Fitting a nanobody to a thioredoxin-like protein

The binder covers a largely hydrophobic patch, made of a short helix and nearby loops, on a thioredoxin-like fold domain-containing protein from Gammaproteobacteria. Every structure and every verdict on binding here is computed, not measured.

The target: MKKITVYGSGCAACHKLKKLVENLIKENNVTAEVQYSDNFAEMAKLGILSVPAIAIDGQVKSSGSIPKRDEILKWLI

The starting nanobody: QVQLVESGGGLVQAGGSLRLSCTASGYSVSRMAMAWYRQAPGKERELVAAIFINGNTSYADSVKGRFTISRDNTKNTVSLQMDSLKPEDTAVYYCNAIARFPGRTPAEEFWGQGTQVTVSS

Numbering runs sequentially along each chain, without an antibody scheme. At the outset, binder side chains surround the target's helical F40, while CDR2 lies along the target loop from L49 to V51. Each mutant is made from the working design, the best so far, and compared with it.

The binder's F52, in CDR2, contacts target F40, M43, L49, S50 and V51, and I98, in CDR3, contacts F40, A44 and L49. Does F52→M + I98→V improve predicted binding? No, it is roughly neutral. M52 loses M43, V98 keeps the isoleucine's partners, and binder N56 gains a hydrogen bond to target S9. Both replacements are hydrophobic, which may preserve enough of the fit.

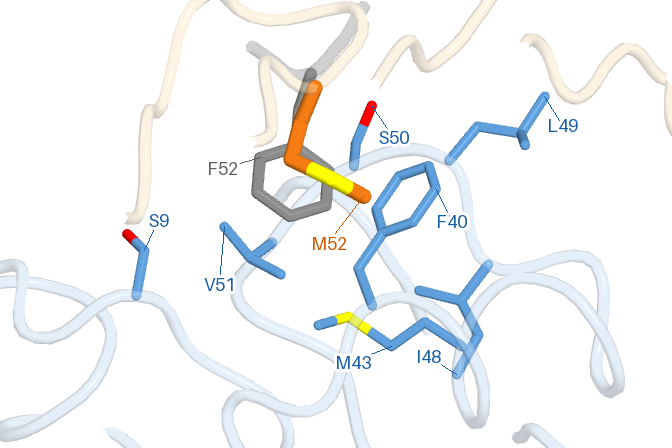
F52→M beside target F40, M43 and L49 to V51, with the old side chain gray, the new one orange and target residues blue. Each close-up shows one of several predicted models, with close polar atoms joined by dashes; the text counts only contacts that most of the models share.

Unlike the well-surrounded F52, binder A107 in CDR3 only grazes target G47. How would binding shift with F52→L + A107→G? It is predicted to weaken greatly. The mutant cannot be placed reliably on the target. Leucine may fill the ring's space poorly, or glycine may loosen CDR3.

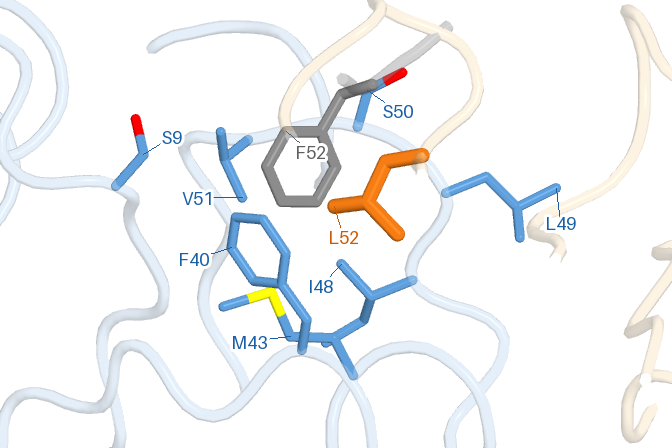
F52→L among target F40, M43 and I48 to V51.

Binder A33, in CDR1, rests against target F40 and L49, and S58, in CDR2, brushes S9. Would the binder be expected to bind better or worse after A33→E + S58→I? Far worse, with no dependable binding geometry. An acid may be unwelcome beside hydrophobic side chains and backbone carbonyls, though I58 could also be responsible.

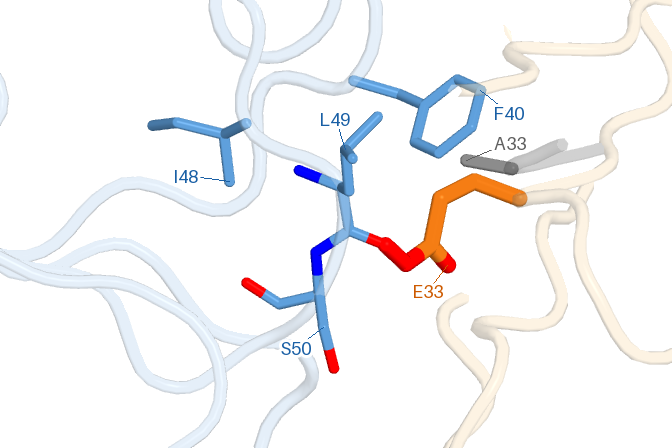
A33→E near target F40 and I48 to S50.

Binder A35 sits against the ring of target F40. Is the A35→S mutant predicted to be a poorer binder than the working design? Yes. Serine still reaches F40, but its hydroxyl probably gives up water for little return in this nonpolar spot.

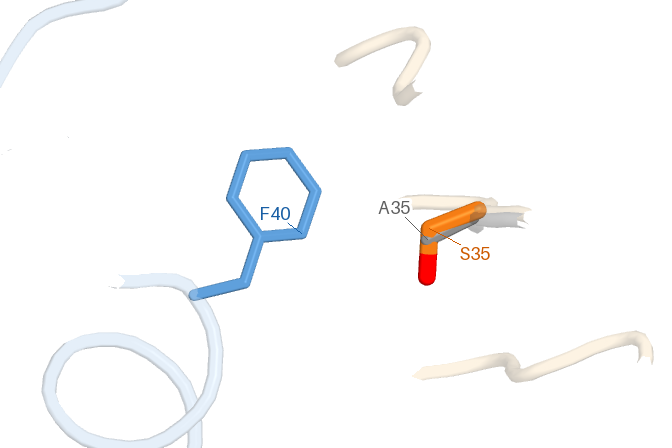
A35→S beside target F40.

Binder A50, in CDR2, also meets F40, while S58 lies at the rim by target S9. How would A50→D + S58→W change the modelled interaction? It would weaken it. No trustworthy placement emerges. A carboxylate against an aromatic ring is a plausible cause, as is the bulk of tryptophan.

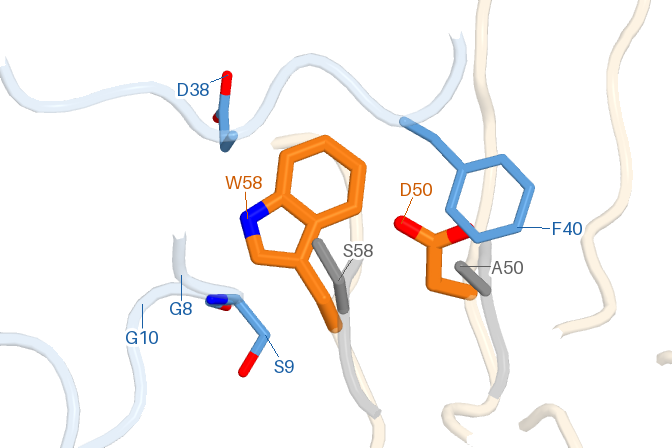
A50→D + S58→W laid onto the working design's pose, near target G8 to G10, D38 and F40.

The ring of binder F52 spans target F40, M43 and the L49 loop. Does F52→M alone improve predicted binding? No, it makes it worse. Again M43 is lost and binder N56 bonds to target S9. The flexible chain seems to fit less well in this setting. The earlier pairing with I98→V was neutral, so valine apparently offset the loss, though the contacts do not show how.

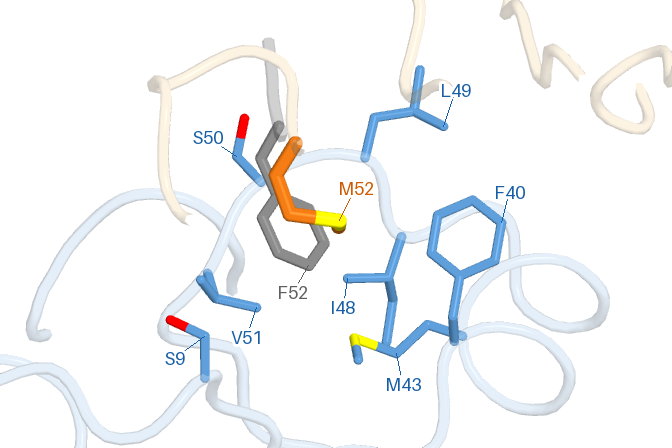
F52→M with target S9, F40, M43 and I48 to V51.

Binder F52 has that same broad footing, and S58 only its light touch on target S9. How would binding shift with F52→Y + S58→N? It is not expected to shift. Tyrosine keeps all of phenylalanine's partners, and N58 hydrogen-bonds to the backbone of target D38. That bond may merely replace one to water.

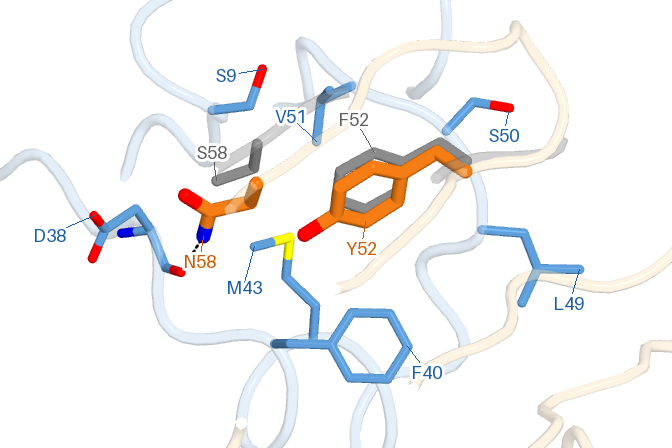
F52→Y + S58→N with target S9, D38, F40, M43 and L49 to V51.

Binder M34, in CDR1, is only marginally in contact with target F40, as S58 is with S9. Would predicted binding be better or worse after M34→Y + S58→T? Neither, it should be similar. Both new residues remain on the fringe, which probably explains the lack of effect.

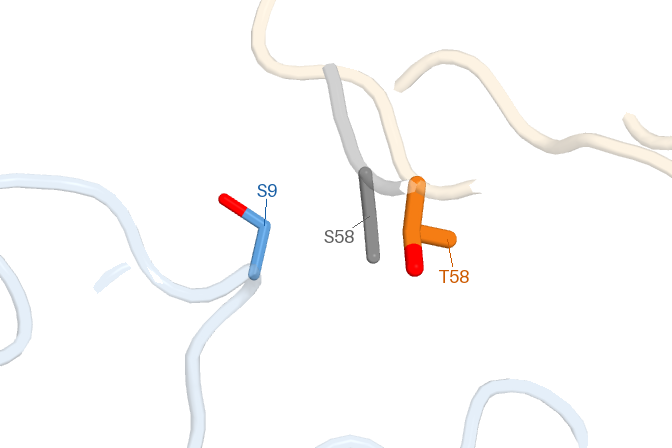
S58→T beside target S9.

Close to F52 and its hydrophobic partners, binder N54 touches target S50 and hydrogen-bonds to the backbone of V51. Is the F52→L + N54→L mutant predicted to be a poorer binder? Yes, and its position on the target is uncertain. Leucine cannot make asparagine's side-chain hydrogen bond. L52 is also suspect, having now appeared in two weaker mutants, but it is never tested alone.

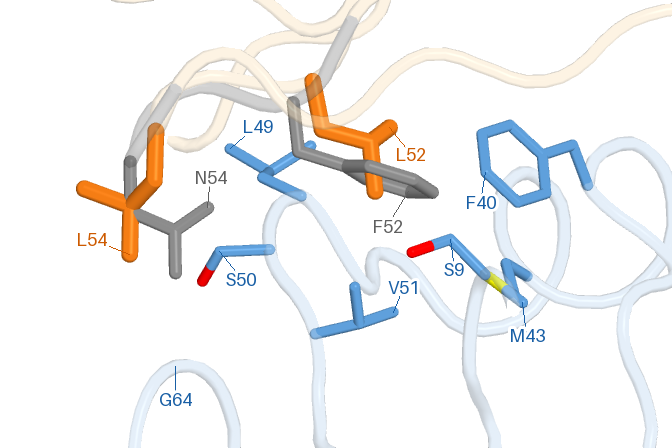
F52→L + N54→L with target S9, F40, M43, L49 to V51 and G64.

Binder F52 lies between the target's F40 helix and L49 loop. How would F52→Y alone change the modelled interaction? It likely would not change it. The same partners remain, suggesting that the ring does the work and the hydroxyl is simply tolerated. The working design is still the starting nanobody.

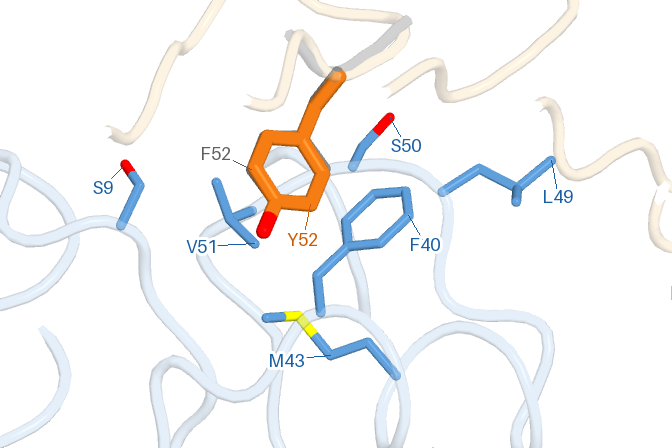
F52→Y with target S9, F40, M43 and L49 to V51.

Binder N56 leans on target V51 and hydrogen-bonds to its backbone, alongside F52's contacts from F40 to V51. Does F52→M + N56→P improve predicted binding? Yes, and this becomes the working design. P56 gives up the hydrogen bond but stays against V51, and M52 now reaches M43 too. Since F52→M alone was worse, proline makes the difference, perhaps by stiffening CDR2 in a shape that seats the methionine.

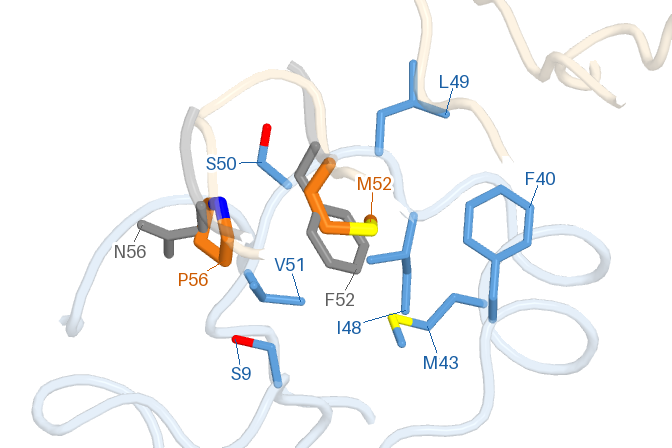
F52→M + N56→P with target S9, F40, M43 and I48 to V51.

Binder I53 rests on target L49, and their backbones share a hydrogen bond. How would binding shift with I53→V? It is predicted to strengthen, so valine is carried forward. Both interactions persist, leaving the gain unexplained by contacts. The shorter side chain may sit more easily while keeping the branching that suits an extended backbone.

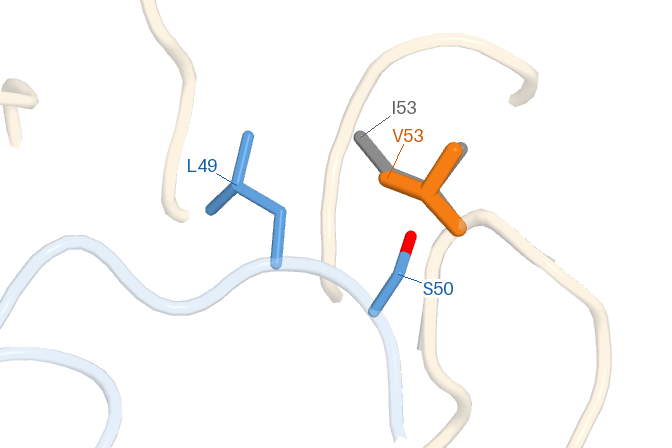
I53→V beside target L49 and S50.

Binder A35 and A50 both present methyl groups to target F40. Would the binder be expected to bind better or worse after A35→I + A50→M? Much worse. M50 touches F40 and binder S58 now reaches it, but I35 has no stable contact, and binder A33, Y37 and I98 all lose the ring. Enlarging both residues together seems to push F40 from its pocket.

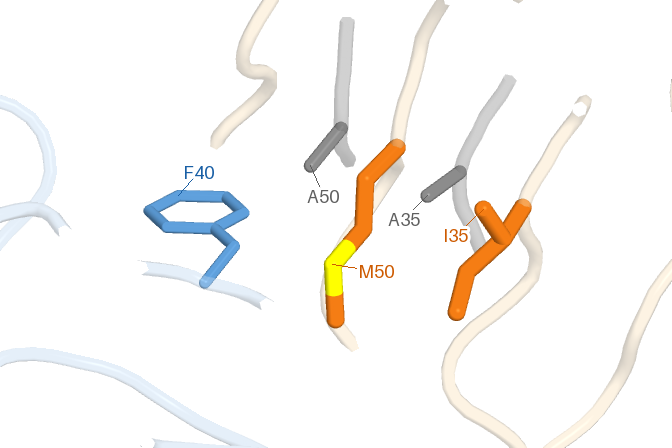
A35→I + A50→M around target F40.

Binder A33 and I98 both contact target F40 and L49, and I98 also meets A44. Is the A33→K + I98→Y mutant predicted to be a poorer binder? No, it is better, and it becomes the working design. K33 keeps F40 and L49, probably through its hydrocarbon stem, while Y98 keeps only A44. Binder A35 and Y37 lose F40, but N54 bonds to the backbone of target G64, P56 reaches C11 and T105 reaches L46. The binder appears to settle differently, and neither mutation can be credited alone.

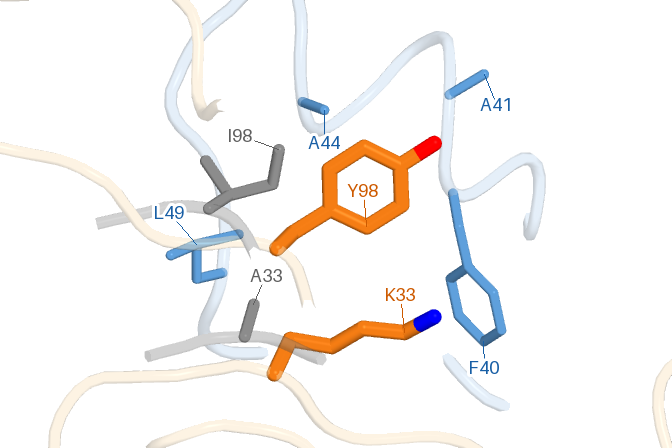
A33→K + I98→Y with target F40, A41, A44 and L49.

Binder K33 now lies against target F40 and L49, while T105, in CDR3, touches L46 and shares a backbone hydrogen bond with G47. How would K33→R + T105→K change the modelled interaction? It would weaken it. R33 bonds to the F40 backbone and contacts A44 and L49, but K105 finds no lasting partner. Despite some new contacts elsewhere, the links from binder N54 to G64, P56 to C11 and A107 to the A44 backbone disappear. Loosened CDR3 anchoring may outweigh the gains.

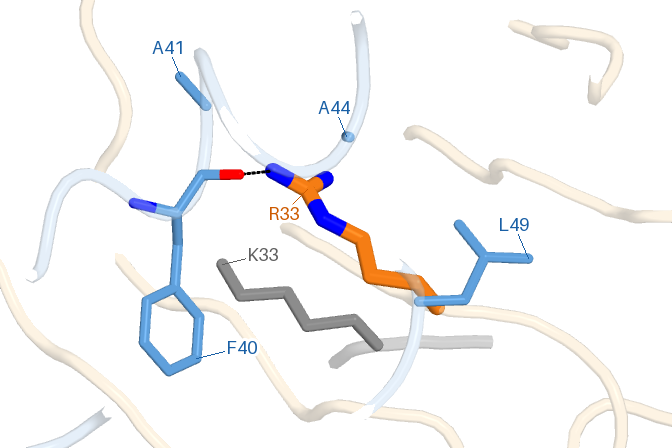
K33→R with target F40, A41, A44 and L49.

Binder R31, in CDR1, just skims target L49, and A50 touches F40. Does R31→T + A50→Y improve predicted binding? Yes, and both are kept. T31 stays peripheral, while Y50 contacts target S9 and F40 and hydrogen-bonds to the D38 backbone. Binder K33 gains A44 and bonds to the backbones of F40 and I48. Binder L47 loses F40, A107 loses L49, and R100 loses its bond to G47. Tyrosine's reach makes it the likelier contributor, although it is not tested alone.

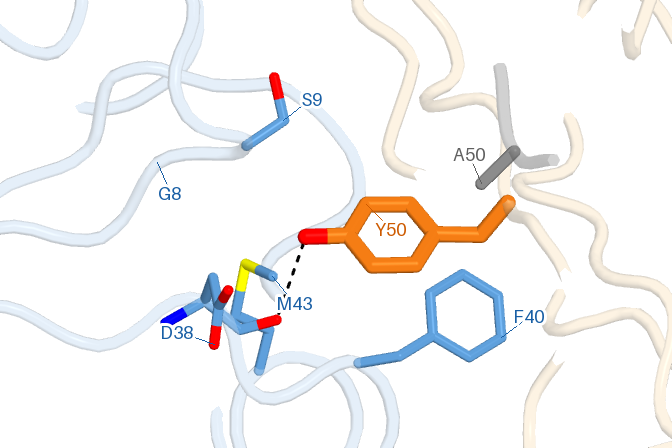
A50→Y with target G8, S9, D38, F40 and M43.

This last mutant is the best overall. It carries R31→T + A33→K + A50→Y + F52→M + I53→V + N56→P + I98→Y, has a confidently modelled interface, and is predicted to bind far better than the starting nanobody.

The final design: QVQLVESGGGLVQAGGSLRLSCTASGYSVSTMKMAWYRQAPGKERELVAYIMVNGPTSYADSVKGRFTISRDNTKNTVSLQMDSLKPEDTAVYYCNAYARFPGRTPAEEFWGQGTQVTVSS

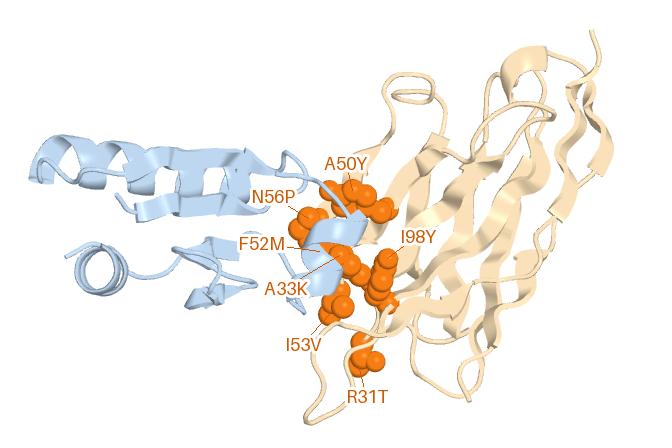
The whole final complex, with the target pale blue, the binder pale orange and the changed side chains as orange spheres.

The predictions favor a binder that encloses target F40 and covers L49 with nonpolar surface while hydrogen-bonding to the exposed backbone nearby. Around F40, that means a small alanine at binder position 35, tyrosines at 50 and 98, and lysine at 33, whose amine can reach backbone carbonyls, though the last three are supported only in combinations. Along the target's L49 to V51 loop, they favor an aromatic ring at 52 or, better, methionine paired with proline at 56, plus valine at 53 and a retained asparagine at 54. CDR3 should keep its backbone contact with the target helix at A44, while position 58 appears to accept small polar residues. The predictions disfavor serine at 35 and enlarging 35 and 50 together. On the weaker evidence of paired mutations, they also warn against acids at 33 or 50, leucine at 52, and arginine at 33 combined with lysine at 105.